Side-chain edits in a nanobody against ribonuclease VapC

The target is an archaeal ribonuclease VapC: MLVDSFAWLEYFMGTEKGERVKEVVESNIKLYTSPIVIAEIYSKSLRTDGRAEERRDFIVKRCAIIPIDEEIAVESAKIHAEAKKSMGDFGLADAFVLASARFKNVKVLTGDPHFKDFLESIML

The starting nanobody, numbered sequentially rather than by an antibody scheme, is: EVQLVESGGGLVQPGGSLRLSCAASGFLISVYHMSWVRQAPGKGLEWIGRIGFFGSTEYNPSLKSLVTISRDNSKNTLYLQMNSLRAEDTATYYCARHAFAGLEMDYWGQGTTVTVSS

Predicted complex (target, then binder):
């Protein structure tokens, strides 16, 4: 399972949706993350309460990192170009997350509405 | 405009081999699940297999030793390789695209007919 930035933020903030993330994080389920997700969490944490290094350490200890190589980058671009035909606000970062999940054949745990119709999504 | 055009069907002898092609236009096949499906005369649809992202494949267990699905993303073309053909493999063969976000098939080709006979 790939845990995205939305899900991590809910978890760290202790929200109601964060409790569902907590159940997964505290289980034995294999978790993945992306350098894009780490970057988003680190930036947000620096801009809010400064706990960026603590959260980064937790994520990299709990998750296997899916590296972004040229193959994932090109596939992300193809996904993004196709998604823009019908979802004009589908971001390139969303495409990287989706491509990474597809590469590992895992689902994305998220609350981001952009993912609601994808088979690869588990919505909070 | 989404189009799928199958080709490569025809008459083949038992034990022979055949490769079917499906030329896709209007979308990139690499970002969709794609399937092959066949229909024998007087019978229902039979799913053959699917190719997904990064080239992953899944096959109907009864057919997996006889068929191979592949694609060439640079030609936007899907392939079905069939080996050791038998009379029961006589059918119309279709390629189909799955929905961008799911596994429902949303576009089908016209089909190509394969006849296996002596």
């Amino acid at each position: 399972m790939l845990v995205d930035s939305f899900a991590w933020l809910e978890y760290f903030m202790g929200t109601e949706k964060g409790e569902r993330v907590k159940e997964v994080v505290e289980s034995n389920i294999k978790l993945y993350t992306s350098p894009i997700v780490i970057a988003e969490i680190y930036s947000k944490s620096l801009r809010t309460d400064g706990r960026a290094e603590e959260r980064r350490d937790f994520i990299v200890k709990r998750c296997a990192i899916i590296p972004i190589d040229e193959e994932i980058a090109v596939e992300s671009a193809k996904i993004h170009a196709e998604a823009k035909k019908s979802m004009g606000d589908f971001g390139l970062a969303d495409a990287f997350v989706l491509a990474s999940a597809r590469f590992k054949n895992v689902k994305v745990l998220t609350g981001d509405p952009h993912f609601k119709d994808f088979l690869e999504s588990i919505m909070l | 405009e989404v189009q799928l055009v199958e080709s490569g069907g025809g008459l083949v002898q038992p034990g022979g081999s055949l490769r079917l092609s499906c030329a896709a236009s209007g979308f990139l096949i690499s970002v969709y699940h794609m399937s092959w499906v066949r229909q024998a005369p007087g019978k229902g649809l039979e799913w053959i297999g699917r190719i997904g992202f990064f080239g992953s494949t899944e096959y109907n267990p009864s057919l997996k030793s006889l068929v191979t699905i592949s694609r060439d993303n640079s030609k936007n073309t899907l392939y079905l390789q069939m080996n050791s053909l038998r009379a029961e493999d006589t059918a119309t063969y279709y390629c189909a695209r799955h929905a961008f976000a799911g596994l429902e098939m949303d576009y089908w080709g016209q089909g190509t007919t394969v006849t296996v006979s002596s």

Every structure and binding outcome here is a computed prediction, and none has been measured.

How is predicted binding affected by F53L, in CDR2? Negatively, and by a lot, compared with the starting design, which is the reference until a variant improves on it. The binder's Phe53 rests against target Arg102, whereas the leucine variant cannot be placed reliably on the target. An aromatic face suits arginine's flat, charged group, and leucine probably cannot stand in for it.

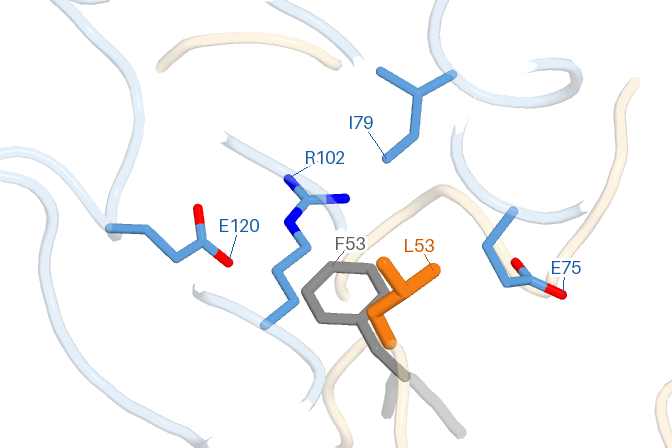
F53L near target Glu75, Ile79, Arg102 and Glu120, with the old side chain gray, the new one orange and target residues blue. The close-ups each come from a single predicted structure, whose polar contacts are dashed; some don't hold up in repeat predictions, and the text doesn't count them.

Claim: the F27Y variant, edited in CDR1, is a better binder than the reference. Agree or disagree? Disagree; it is predicted to be about equal, and the edit is not kept. The binder's Phe27 only grazes target Glu82 and Lys85, and tyrosine grazes just Glu82, so the added hydroxyl seems to have little to do. Binder Phe100 also loses contact with target Met87, at no apparent cost.

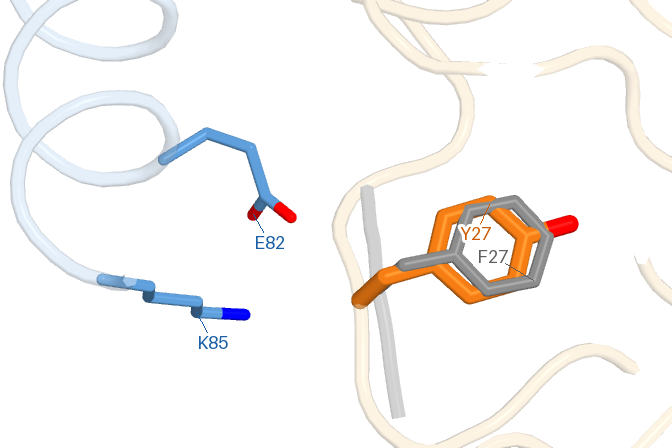
F27Y beside target Glu82 and Lys85.

True or false: relative to the reference, L103I in CDR3 would favor binding. False; predicted binding is essentially unaffected, so leucine stays. Both isomers lie against target Leu119, which suggests that this hydrophobic contact tolerates either shape. Binder Phe100 again parts from target Met87.

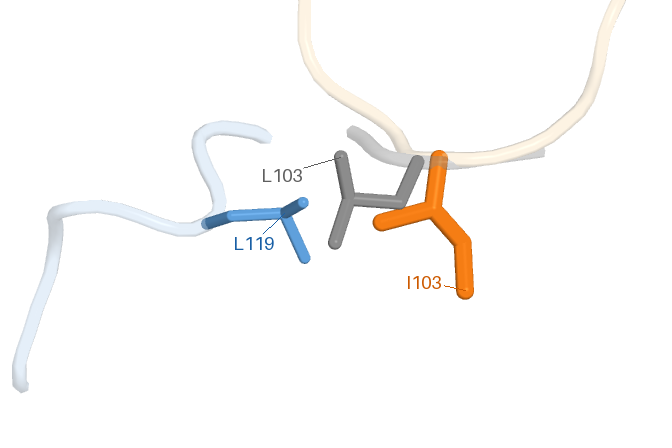
L103I beside target Leu119.

Does the F54E variant, edited in CDR2, bind more tightly or more loosely than the reference? Far more loosely, by prediction. The binder's Phe54 nestles among target Glu71, Glu75, Arg102 and Phe103, and with glutamate no dependable binding arrangement emerges. The likely trouble is losing a broad nonpolar ring while bringing negative charge toward acidic neighbors.

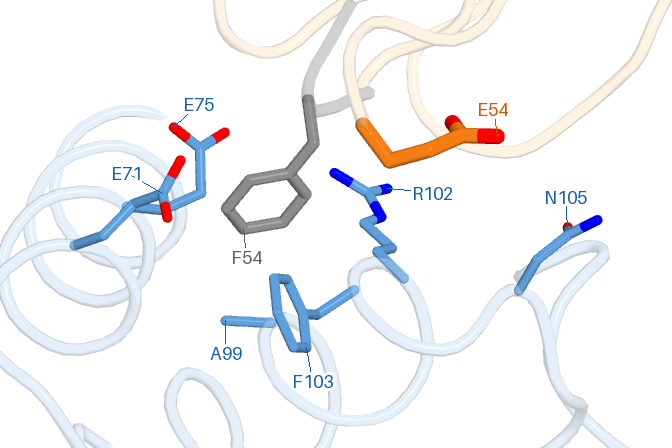
F54E laid onto the reference pose, among target Glu71, Glu75, Arg102 and Phe103.

Would the F100L variant, edited in CDR3, bind more weakly than the reference, or more strongly? Much more weakly, the prediction says. The binder's Phe100 sits against target Glu82, Ala83, Met87 and Phe118, but the leucine variant's placement is uncertain. Leucine is hydrophobic too, so the ring's size and flatness probably matter here.

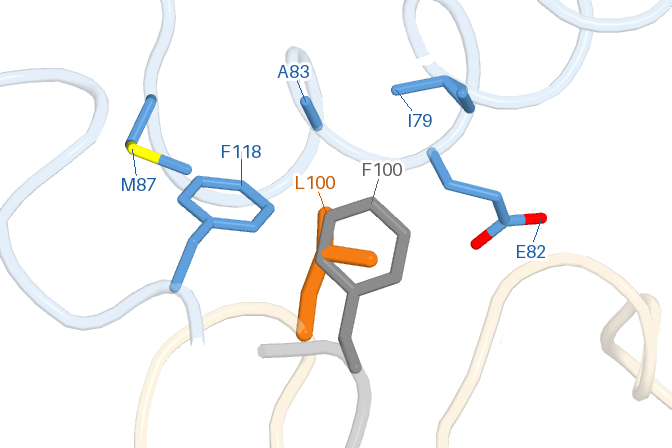
F100L among target Ile79, Glu82, Ala83, Met87 and Phe118.

Does Y32F, in CDR1, weaken or strengthen the association with the target? It is predicted to strengthen it, and this variant becomes the reference. The binder's Tyr32 both leans on target Glu82 and hydrogen-bonds to it. Phenylalanine keeps only the packing, and binder Phe100 loses target Met87. These losses do not explain the gain, though the hydrogen bond may not have repaid the cost of stripping water from its partners.

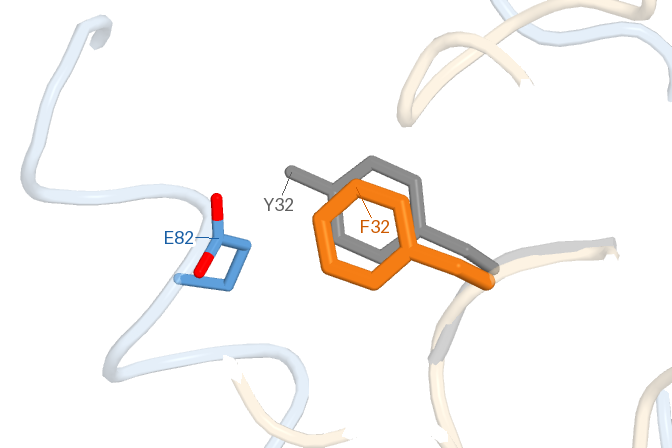
Y32F beside target Glu82.

How is predicted binding affected by S56R, in CDR2? Positively, so the edit joins Y32F in the reference. The binder's Ser56 has no lasting contact with the target. Arginine hydrogen-bonds to the backbone of target Arg102 and Phe103 and lies along Asn105. Its length and hydrogen-bond donors plausibly suit the carbonyls left exposed where a helix ends.

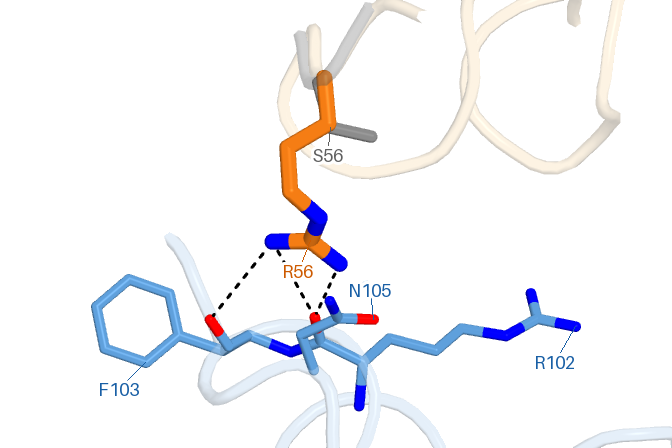
S56R beside target Arg102, Phe103 and Asn105.

Claim: V31N, in CDR1, makes a better binder than the reference. Agree or disagree? Disagree; it is predicted to bind far worse. The binder's Val31 fits against target Lys78, Ile79 and Glu82, while the asparagine variant finds no convincing fit. Isoleucine and the carbon stems of its charged neighbors offer a nonpolar surface, probably a poor home for a polar amide.

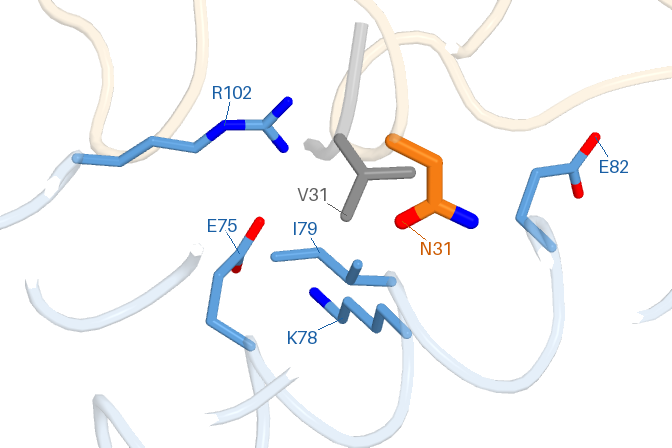
V31N near target Lys78, Ile79, Glu82 and Arg102.

True or false: relative to the reference, F53A in CDR2 would favor binding. False; it is expected to disfavor binding heavily. Alanine still touches target Arg102, but the interface shifts. Binder Ser30 gains a hydrogen bond to target Lys78, the backbone of binder Val31 gains one to target Arg102, and binder His33 meets target Leu119. Meanwhile, Val31 leaves target Ile79, and the backbone hydrogen bonds from binder Gly26 and Ala101 to target Lys85 and Leu119, respectively, disappear. Together with F53L, this suggests that the ring helps seat the whole binder.

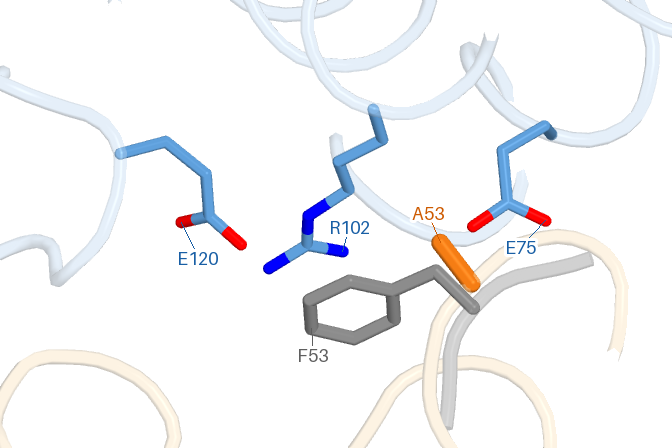
F53A near target Glu75, Arg102 and Glu120.

Does the R56T variant, edited in CDR2, bind more tightly or more loosely than the reference? More loosely, as modelled. The binder gives up arginine's hydrogen bonds to the target backbone and its contact with target Asn105, and gains nothing steady in return. Like serine, threonine appears too short to reach.

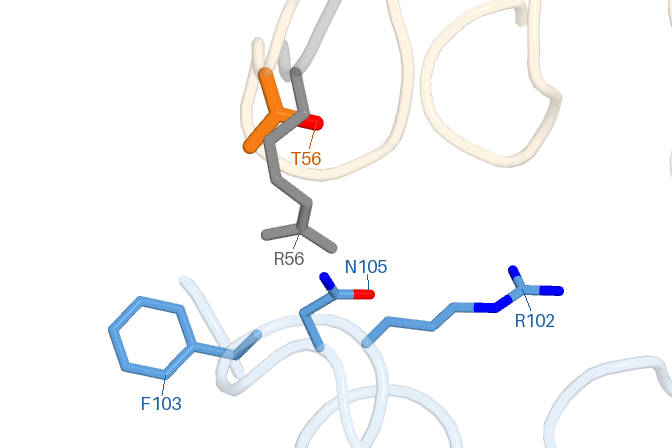
R56T near target Arg102, Phe103 and Asn105.

Would F32M, in CDR1, make binding weaker than the reference's, or stronger? Far weaker, according to the prediction. The binder's Met32 rests on target Glu82 just as Phe32 does, so the contacts do not account for the drop. A rigid ring may fill this space or support the loop better than a flexible chain.

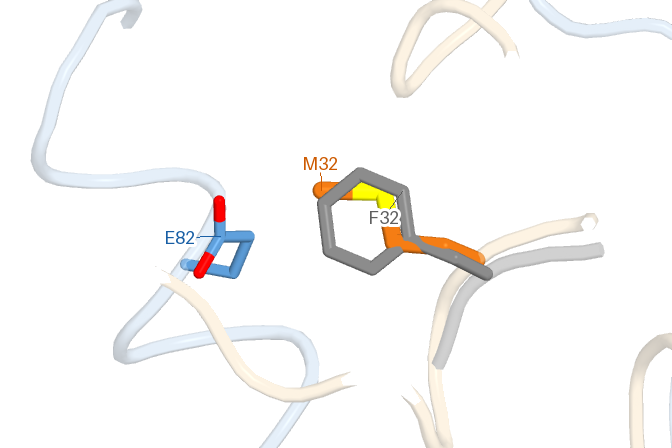
F32M beside target Glu82.

Does L28F, in CDR1, weaken or strengthen the association? It strengthens the computed association, and joins Y32F+S56R in the reference. Both side chains lie against target Lys78, though a ring may cover more of lysine's long stem. Nearby, binder Ser30 gains a hydrogen bond to target Glu75, and binder Val31 trades its contact with target Glu82 for a hydrogen bond from its backbone to target Arg102. Some of the benefit may come from this resettling of the loop.

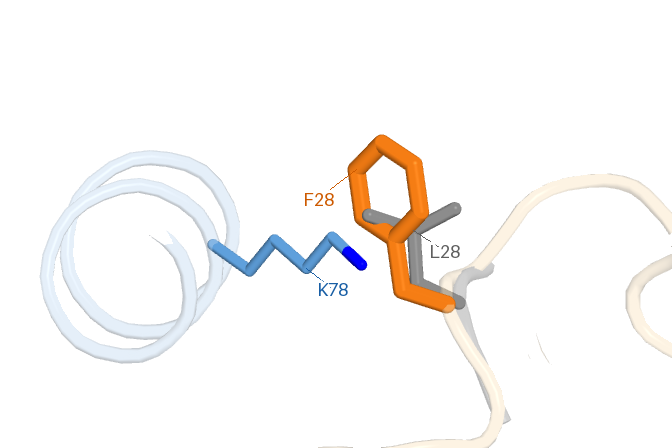
L28F beside target Lys78.

How is predicted binding affected by S30K, in CDR1? Very negatively. The hydrogen bond from binder Ser30 to target Glu75 gives way to packing and a salt bridge with the same residue. That looks favorable, and leaves the result unexplained. Lysine may be too bulky here, or its charge may sit uncomfortably near target Lys78.

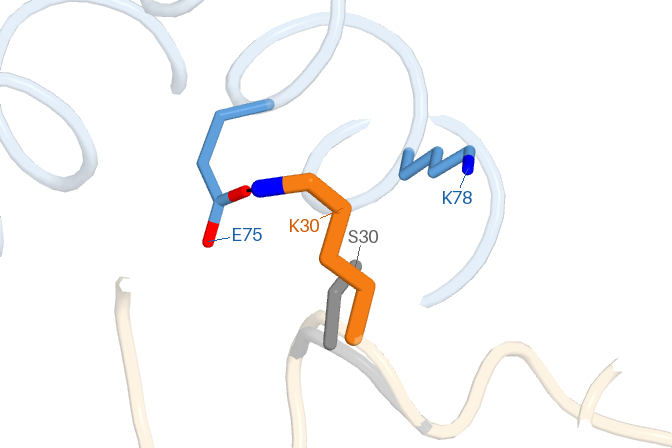
S30K beside target Glu75 and Lys78.

Claim: the R56L variant, edited in CDR2, is a better binder than the reference. Agree or disagree? Disagree; its predicted binding is worse. Leucine preserves the contact with target Asn105, but its side chain cannot hydrogen-bond to the backbone of target Arg102 and Phe103. Arginine's advantage therefore seems to depend on its polar tip as well as its reach.

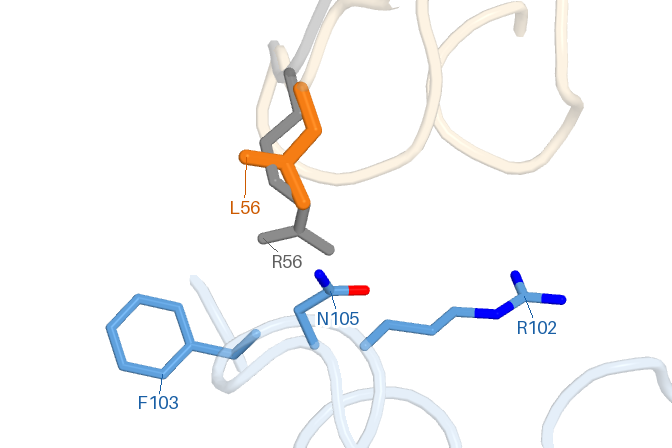
R56L beside target Arg102, Phe103 and Asn105.

True or false: relative to the reference, A101P in CDR3 would favor binding. False; it is predicted to disfavor it. Proline keeps alanine's contacts with target Asp117 and Phe118, and binder Val31 regains target Glu82, but the main-chain hydrogen bond with target Leu119 is lost. Proline has no backbone amide hydrogen to donate, which is the likely cause.

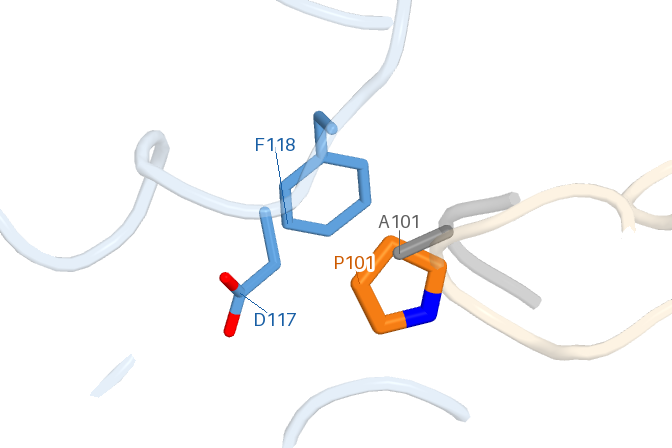
A101P beside target Asp117 and Phe118.

Does the F54D variant, edited in CDR2, bind more tightly or more loosely than the reference? Far more loosely, as computed. Where binder Phe54 fits against target Glu71, Glu75, Arg102 and Phe103, aspartate yields no trustworthy pose. This echoes F54E, although neither trial separates the loss of the ring from the addition of negative charge.

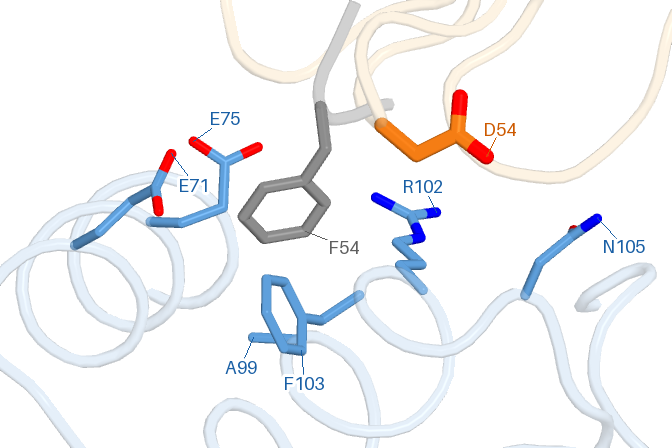
F54D laid onto the reference pose, among target Glu71, Glu75, Arg102 and Phe103.

The best design overall carries L28F+Y32F+S56R and is predicted to bind far better than the start, with a confidently modelled interface: EVQLVESGGGLVQPGGSLRLSCAASGFFISVFHMSWVRQAPGKGLEWIGRIGFFGRTEYNPSLKSLVTISRDNSKNTLYLQMNSLRAEDTATYYCARHAFAGLEMDYWGQGTTVTVSS

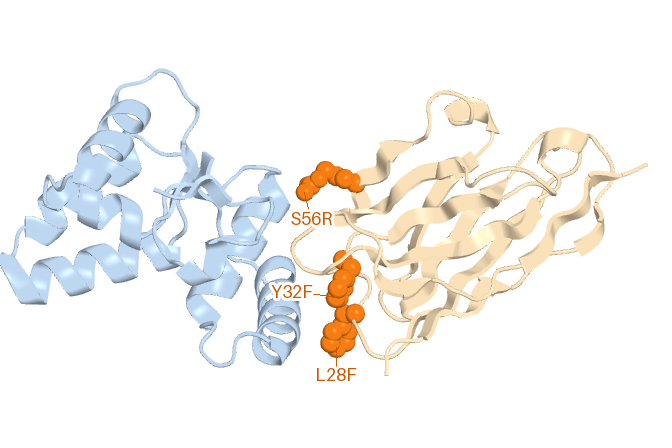
The final complex, with the target pale blue, the binder pale orange and the side chains that differ from the start as orange spheres.

Against this target, the predictions favor aromatic rings laid over a largely helical surface, even where that surface is charged. Binder Phe28 covers target Lys78, Phe32 meets target Glu82, and Phe53 rests on target Arg102. Binder Phe54 lies among target Glu71, Glu75, Arg102 and Phe103, while binder Phe100 fits against target Ile79, Glu82, Ala83 and Phe118.

Around these rings, the predictions favor a binder with small, polar Ser30, nonpolar Val31, a long hydrogen-bond donor in Arg56, and a backbone at Ala101 free to pair with target Leu119. Binder position 27 tolerates tyrosine, and position 103 tolerates isoleucine. They disfavor nonaromatic replacements at binder positions 32, 53 and 100, acids at 54, asparagine at 31, lysine at 30, short or purely nonpolar side chains at 56, and proline at 101.